# Reshaping a minibinder for a Rothia histidine kinase

The starting design was a 65-residue minibinder with two helices, modelled against a histidine kinase from Rothia (the target sequence may be just one domain of it).

Target: MSMEKFLRDIEARLASERAWDMEQDARQVARVQYSTITLDDRLLAQVGGPIRICATDMQTYEGKLEMVGEEWVSIEARGENIIIPLRGMLWWEGGIAPGRADIRPERYRMKIQLALRSLAMAREPVRLSLEGGTVSYDGVIERVGADFLELRLLNGGQYPRIYERDQYARAAYGAQGTYGQGGYGQGGYGQGASGYSRAPRGAGVRTIPLARISAVIARISR

Starting design: MDEDEAKLIQYAFDTNKRFNRLYQKLIKKIDRSSANGEDPERLEQEKKTLDDYMVEFHKENEDLD

The two are predicted to dock like this:
């Protein structure tokens, strides 16, 4: 049987089954050796259910857990898909459904690079939120390397989460145009929002190590 | 950007999403099979077949990761 026929046959048989029933799962907690249950096992049990995740950008993301990939998860929240690397996760909560030990020796999980390349190929606008939590970048992913991505910043590109001195920012604008909100203490974020931009070709493209990413936020296309 | 490469990447991404959704549904049905009256042996065989396809697909497409 071909893979495609197999997938379609099972999908058709299961098409009407969408309900999540965490209460029944909680009452069926089996006695397992919990010392063998991994974070992945617990997260896999939560797929399709509600979840709250606190990431290293100090933001809490709440929604439905859609997928557990290799060292990352995605959640769906109000028309957005939010990719969170496990390295960027501080904690999560969302239910008491028991995990199952994964005894499959060869289970494949999608690498984050494939998900990011899919966003790049679709030219999907994203917001990258970096660890530390003081800035985020708006842009389109142009390329995904082995452990980094290249983000073309959209106009404005970077918005500080907190800015206390707007009057100081106005004075800085007058001196050297937009310093890209450098007064927020997030220096080094590349000034993609230059107000006088006659930037050469390639300006506004930022190389970001994947290890620094707390969340990638994209609009769900349909 | 190469359109053929973009199609391969999108196909790999979409196929992996299908794998994940079906795997989760099968696991949950196996856990509830006695309550639902379903045959757990069929469900376990379908899960095994899915696992085998997931591994084979990854091997054939690992350069897209």
């Amino acid at each position: 049987m071909s893979m495609e026929k197999f997938l379609r046959d099972i999908e058709a048989r299961l098409a009407s089954e969408r309900a999540w029933d965490m209460e029944q799962d909680a009452r069926q907690v089996a006695r397992v050796q919990y010392s063998t249950i991994t974070l992945d096992d617990r997260l896999l049990a939560q797929v399709g259910g509600p979840i709250r995740i606190c990431a290293t950008d100090m933001q809490t993301y709440e929604g439905k857990l859609e997928m557990v990939g290799e060292e990352w998860v995605s959640i769906e929240a109000r028309g957005e898909n939010i990719i969170i690397p496990l390295r960027g996760m501080l904690w999560w909560e969302g239910g008491i459904a028991p995990g199952r030990a994964d005894i499959r020796p060869e289970r494949y999980r999608m690498k984050i690079q494939l998900a990011l390349r899919s966003l790049a190929m679709a030219r999907e606008p994203v917001r990258l939120s970096l660890e530390g939590g003081t800035v985020s970048y708006d842009g389109v992913i142009e390329r995904v390397g082995a452990d980094f991505l290249e983000l073309r910043l959209l106009n404005g590109g970077q918005y500080p989460r907190i800015y206390e001195r707007d009057q100081y920012a106005r004075a800085a604008y007058g001196a050297q145009g937009t310093y890209g909100q450098g007064g927020y203490g997030q220096g080094g974020y590349g000034q993609g929002a230059s107000g006088y931009s006659r930037a050469p070709r390639g300006a506004g493209v930022r190389t970001i190590p994947l290890a620094r990413i707390s969340a990638v936020i994209a609009r769900i296309s349909r | 950007m190469d359109e053929d490469e973009a199609k391969l990447i999108q196909y790999a991404f979409d196929t992996n999403k299908r794998f994940n959704r079906l795997y989760q549904k099968l696991i949950k049905k196996i856990d509830r099979s006695s309550a639902n009256g379903e045959d757990p042996e069929r469900l376990e065989q379908e899960k095994k077949t899915l696992d085998d396809y997931m591994v084979e697909f990854h091997k054939e497409n690992e350069d897209l990761d």

The binder's first helix ran from the target's M121 past M110 and M67, and also lay against L7, I10 and L14 on the target's N-terminal helix. The second helix met the target's M3, F6 and the stretch around Y108. Nothing here was made or tested in a lab: every structure and binding effect is a computed prediction.

A script chose the mutations, all on the binder. Each candidate was built from and compared with the template, the best design up to that point.

## K28G + R42K + F57V + L64M

On the first helix, K28 grazed the target's A45 and V47. On the second, R42 lay against the like-charged target R13, F57 rested on target M3, and the backbone of L64 hydrogen-bonded to target R117.

This candidate underperformed badly in silico, and its position on the target was uncertain. Glycine may have weakened the helix, and valine may have left M3 less covered, but neither effect was isolated.

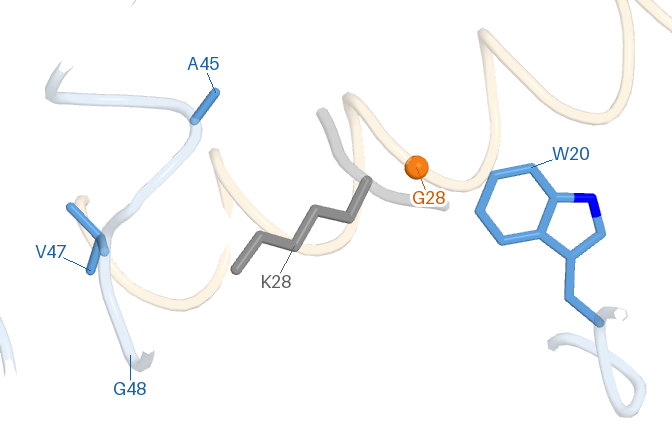
K28G beside target W20, A45, V47 and G48, with the old side chain in gray, the new one in orange and target residues in blue. Dashes in these pictures mark polar contacts in a single prediction; a bond that most other predictions lack is treated as absent in the text.

## F19->G

F19, in the middle of the first helix, leaned on the target's M3 and L7. Removing its ring made no appreciable difference in silico, and the template stayed.

G19 only brushed target Y108. The binder's T15 picked up M3 and its M54 reached Y108, while a few contacts elsewhere disappeared. Neighbors may have compensated for the missing ring.

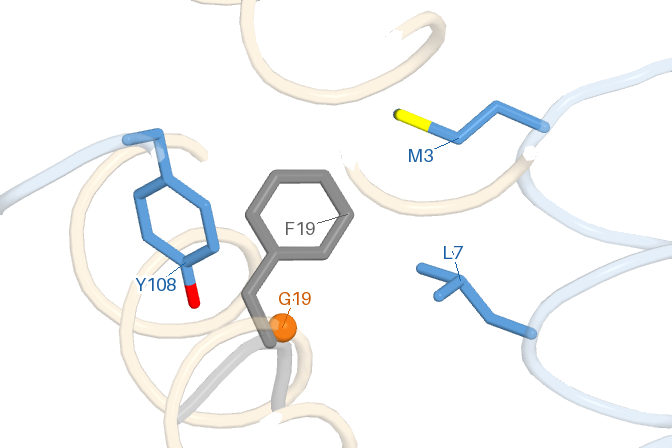
F19G with the target's M3, L7 and Y108.

## I9Q + N20V + L22G + K29R

All four sites were on the first helix. I9 touched the target's R117 and M121, N20 touched M67, and L22 nestled among L7, I10 and E11. K29 lay along target L14 and formed a salt bridge with E17.

The combination was expected to hurt binding, and no reliable pose emerged. Losing the hydrophobic side chains at 9 and 22 was a plausible cause, though the other two mutations could have contributed.

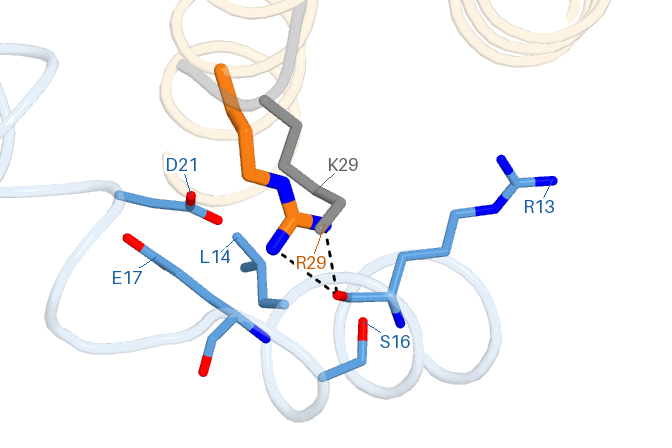
K29R near the target's R13, L14, E17 and D21.

## Q10->R

Early in the first helix, Q10 made a hydrogen bond to target S118. With arginine there, the candidate ran level with the template in silico and was not kept.

R10 found no consistent partner, and the binder's R32 lost its salt bridge to target D21. The bond to S118 was apparently dispensable in this setting.

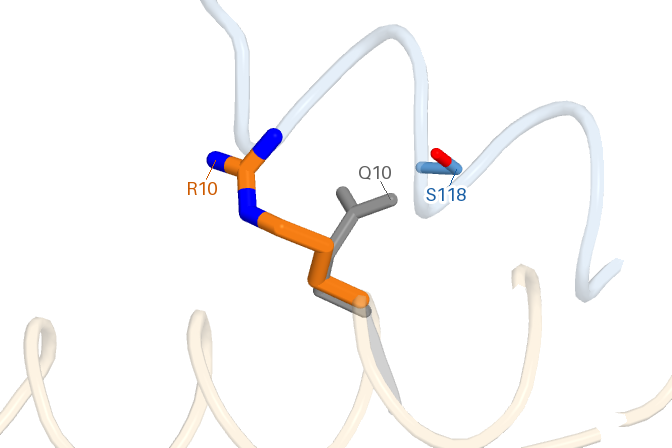
Q10R and the target's S118.

## K17F + R18I + Q24R + L50R

Binder K17 touched target M67, while binder R18 formed salt bridges with the target's E4 and E11 and lay against L7. Binder Q24 met target V47, and L50, on the second helix, sat against target F6.

These mutations were expected to hurt severely, and the binder could not be placed with confidence. Isoleucine cannot pair with glutamates, and arginine brings a charge to a hydrophobic contact at F6. Either could have been costly.

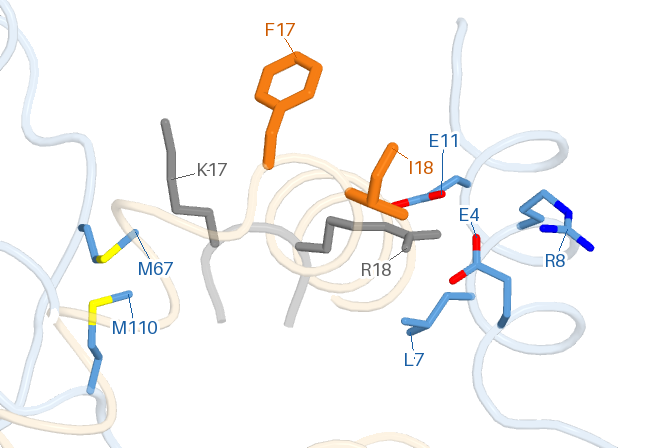
R18I and K17F laid onto the template's pose, with the target's E4, L7, E11, M67 and M110.

## R32->K

Near the end of the first helix, R32 formed a salt bridge with target D21 and a hydrogen bond with target Q24. Lysine was expected neither to help nor to hurt, so the template was unchanged.

K32 settled against target W20 instead. Polar contacts at this edge seemed exchangeable for contact between lysine's carbon chain and an aromatic ring.

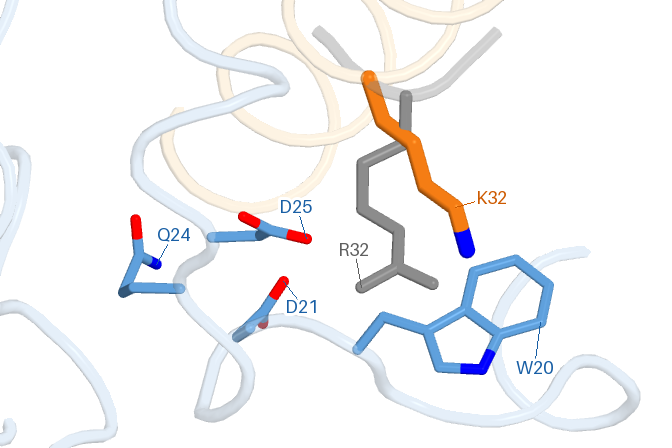
R32K among the target's W20, D21, Q24 and D25.

## N20->K

N20 faced M67, on one of the target's strands. The lysine candidate underperformed in silico.

Its pose was too uncertain to yield contacts. One reading was that a positive charge sat poorly beside this hydrophobic part of the target.

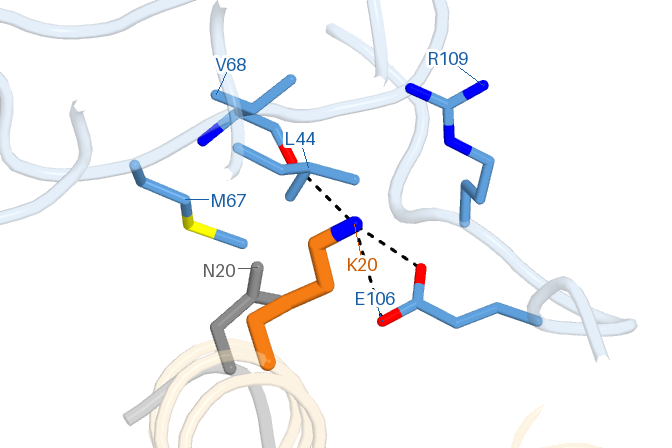
N20K with the target's L44, M67, V68, E106 and R109.

## Y23F + E46S + Y53L + M54L

Y23 on the first helix and M54 on the second both touched target R107. E46 met target I10 and paired with R13. Y53 covered the target's M3 and F6 and hydrogen-bonded to the backbone of its M1.

Together the mutations were expected to hurt, and they left no dependable binding mode. Serine cannot form a salt bridge, and leucine has neither tyrosine's ring nor its hydroxyl, so a looser grip on the target's N-terminal helix was a possible explanation.

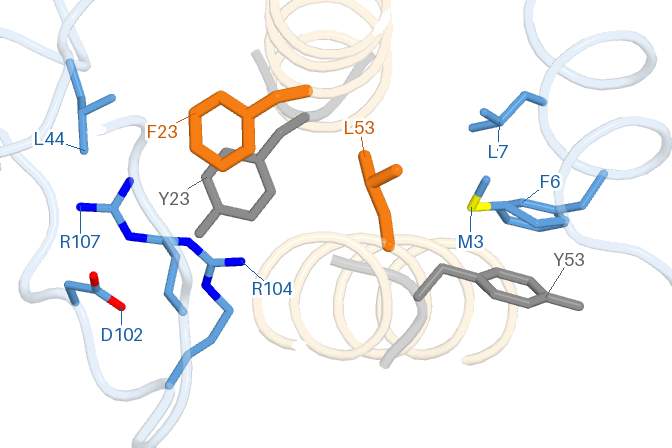
Y53L and Y23F laid onto the template's pose, with the target's M3, F6, L7, D102 and R107.

## D65->Y

D65, the binder's last residue, hydrogen-bonded to target Y108, touched K111 and reached R117 through its backbone. In silico, tyrosine came out about even and was set aside.

Y65 kept the backbone bond and leaned on target L114, but the binder's D51 lost its salt bridge to target R104. Gains and losses may have cancelled, and the backbone bond needed no particular side chain.

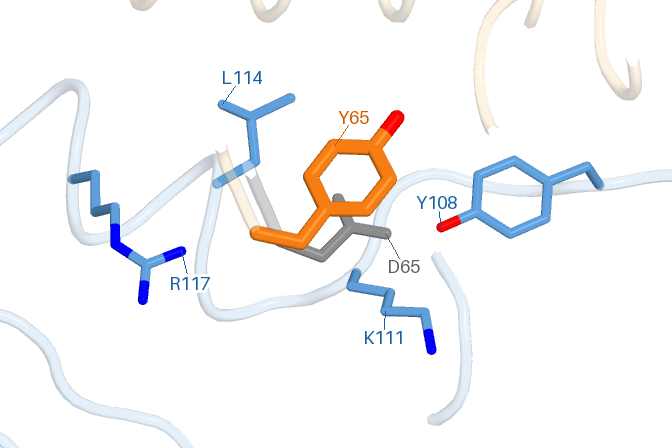
D65Y with the target's Y108, K111, L114 and R117.

## K47->Q

K47, on the second helix, sat close to another positive charge, target R104. Neutralizing it with glutamine was expected to hurt binding.

The candidate had no trustworthy pose. The contacts did not explain this result, since removing a repulsion would normally be favorable.

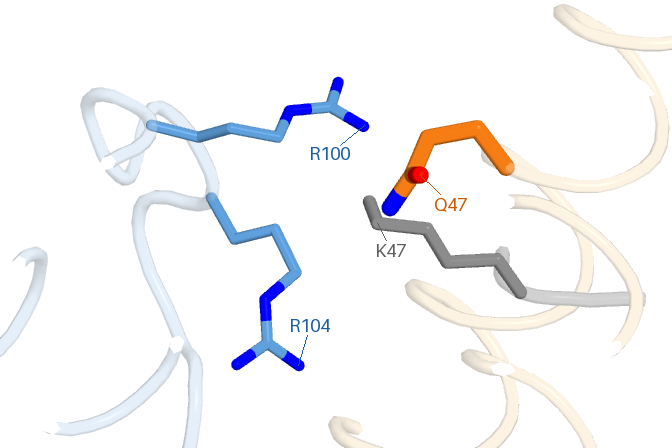
K47Q laid onto the template's pose, near the target's R100 and R104.

## N20->Q

This mutation lengthened N20, which touched target M67, by one carbon while keeping its amide. The candidate outperformed the template in silico and replaced it.

Q20 reached the target's L44, M67 and V68 and hydrogen-bonded to the backbone of V68. The binder's F13 and N16 also gained contact with M67, though some contacts around target L114, R117 and S118 were lost. Glutamine probably supplied the reach that asparagine lacked without the charge that lysine brought.

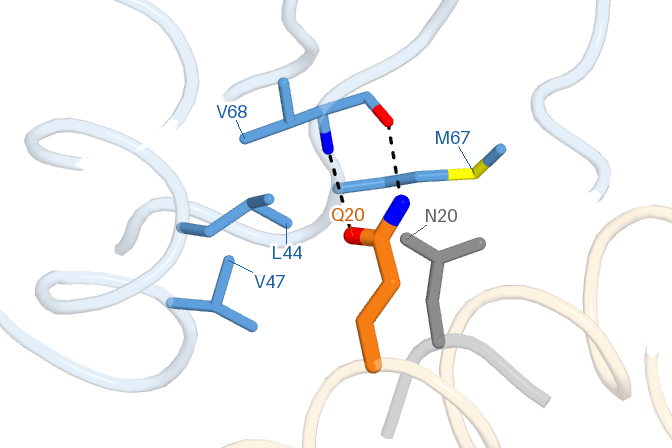
N20Q with the target's L44, V47, M67 and V68.

## Y23R + K28R + E46D + D51E

In the new template, Y23 lay against target R107. The other three residues formed salt bridges: K28 with target D25, E46 with R13 and D51 with R104. E46 also touched target I10.

This set was expected to help, and all four mutations were carried forward. R23 paired with target D102, and R28 added contact with W20 while holding on to D25. D46 preserved both of glutamate's contacts, whereas E51 had no steady partner. The arginines' new interactions were plausible contributors, but no mutation was tried alone.

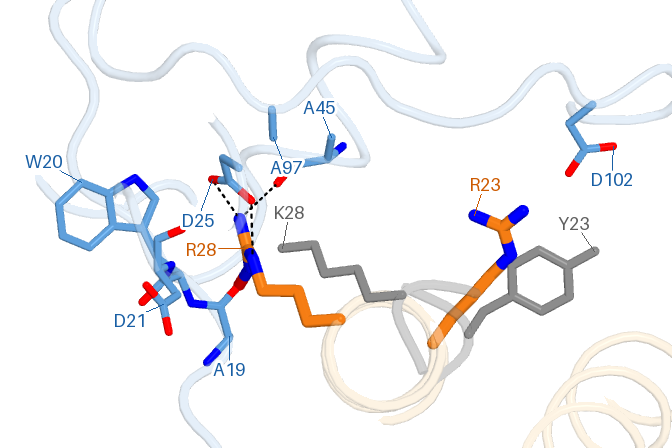
K28R and Y23R with the target's W20, D25, A45 and D102.

## F13A + K17W + M54L + D65I

F13 now occupied a hydrophobic patch made of the target's M67, W72, M110, L114 and A115. K17 touched target M67, M54 touched Y108, and D65 only skimmed K111, L114 and R117.

The candidate underperformed by a wide margin in silico. A13 retained only L114, while W17 spread across the target's M67, W72, S74 and M110. L54 still met Y108, and I65 touched L114 and made a backbone bond to R117. Alanine may have been too small for the patch, or tryptophan too bulky beside it.

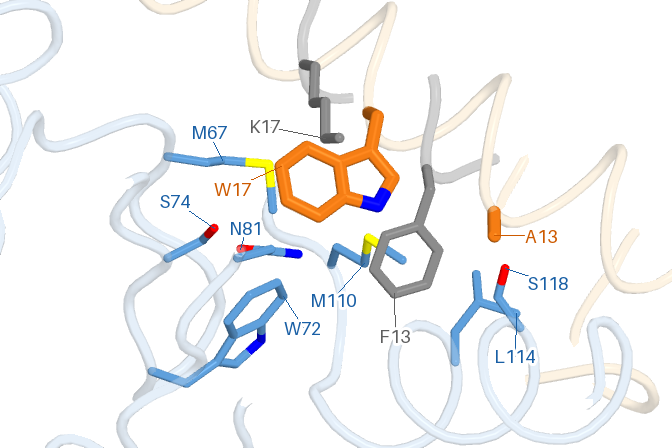
F13A and K17W with the target's M67, W72, S74, M110 and L114.

## F13P + Q20H + L26E + D65E

F13 sat in that same patch, and Q20 lay against the target's L44, M67 and V68, bonding to the V68 backbone. L26 rested on target L14, and D65 was only loosely engaged.

Binding was expected to suffer greatly, and no convincing pose was found. Proline tends to break helices, histidine may not reproduce glutamine's hydrogen bond, and glutamate is a poor partner for leucine. Any of these could have mattered.

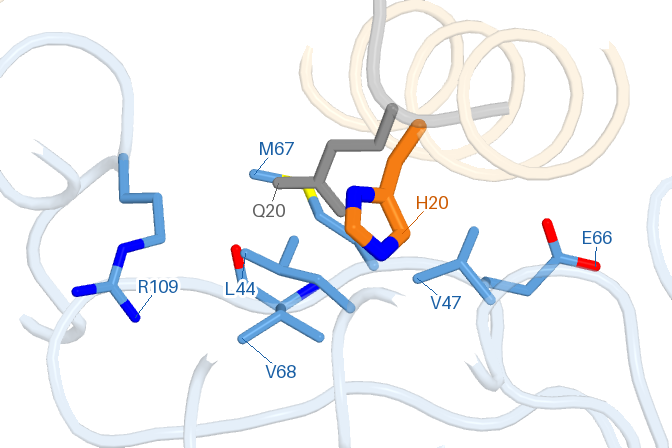
Q20H laid onto the template's pose, with the target's L44, M67, V68 and R109.

## E5P + F19T + D31A + L64F

E5 paired with target R117 and touched M121, while F19 covered the target's M3 and L7. D31 met target Q28 and formed a salt bridge with R100. L64 touched target L114, and its backbone bonded to R117.

In silico, this candidate heavily underperformed the template. P5 kept only M121, T19 only L7 and F64 only L114, while A31 lay against the target's Q28 and V29. Since position 19 had earlier tolerated glycine, the lost polar bonds to R117 and R100, or the proline itself, seemed likelier causes.

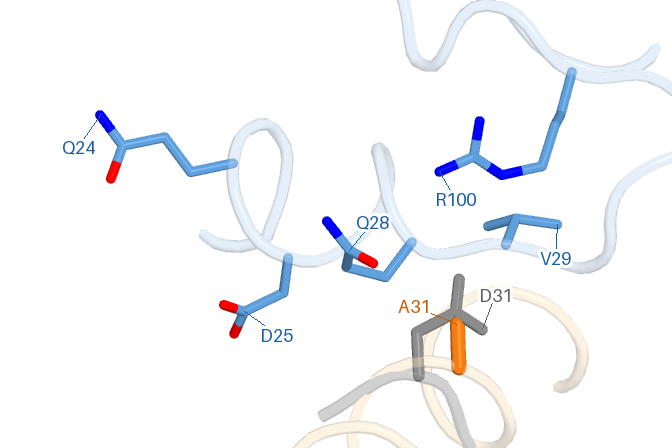
D31A with the target's Q28, V29 and R100.

## F13->L

Here F13 alone was changed, in its patch of target M67, W72, M110, L114 and A115. Leucine outperformed phenylalanine in silico, and the candidate became the template.

L13 touched only M110 and A115. Elsewhere, the binder's Q10 regained its hydrogen bond to target S118, and its R32 bonded to the backbone of target R18. A smaller hydrophobic side chain may have let the helix seat better, though the candidate containing alanine cautioned against shrinking it further.

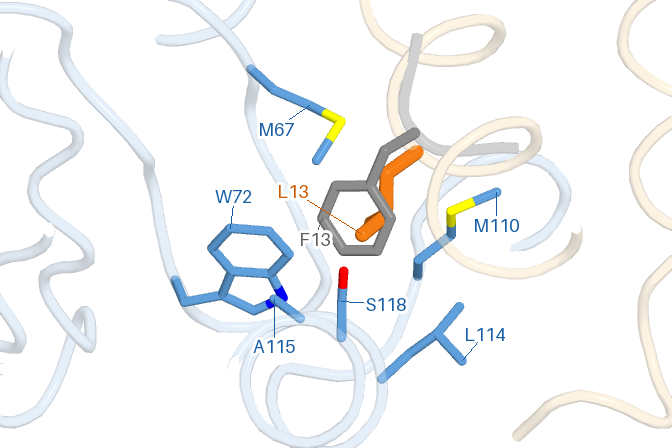
F13L with the target's M67, W72, M110, L114, A115 and S118.

## The resulting design

The best design carried F13L + N20Q + Y23R + K28R + E46D + D51E. It far outperformed the starting design in silico, and its interface was predicted with confidence.

Final design: MDEDEAKLIQYALDTNKRFQRLRQKLIRKIDRSSANGEDPERLEQDKKTLEDYMVEFHKENEDLD

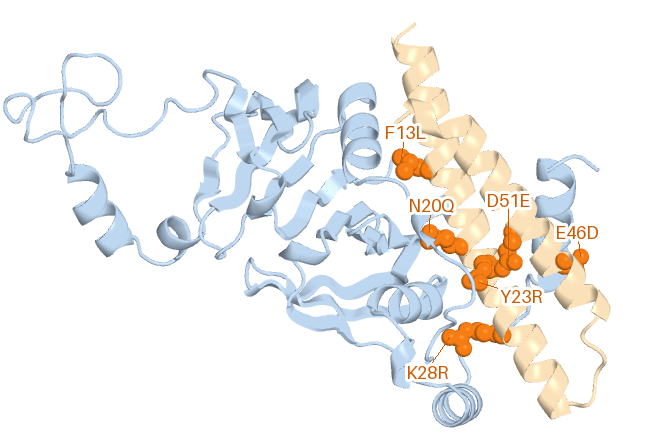
The final complex, with the target in pale blue, the binder in pale orange and the side chains that differ from the start as orange spheres.

## What this target wants

The clearest predicted preferences lay on the binder's first helix. At position 20, the predictions favored glutamine, a neutral side chain long enough to bond to the backbone of target V68. At position 13, they favored leucine over phenylalanine against target M110 and A115.

With less certainty, because these sites changed only in groups, they favored hydrophobic cover for the target's N-terminal helix from binder L22, L26, L50, Y53 and F57. The same held for complementary charges: binder R18 with target E4 and E11, R23 with D102, D31 with R100 and D46 with R13, along with binder R28 against target W20. Positions 10, 19, 32 and 65 each tolerated a substitution.

The predictions argued against lysine at 20 and glutamine at 47, even though the original K47 sat near a like charge. They also disfavored combinations that put proline into a helix or stripped away several hydrophobic contacts or salt bridges at once.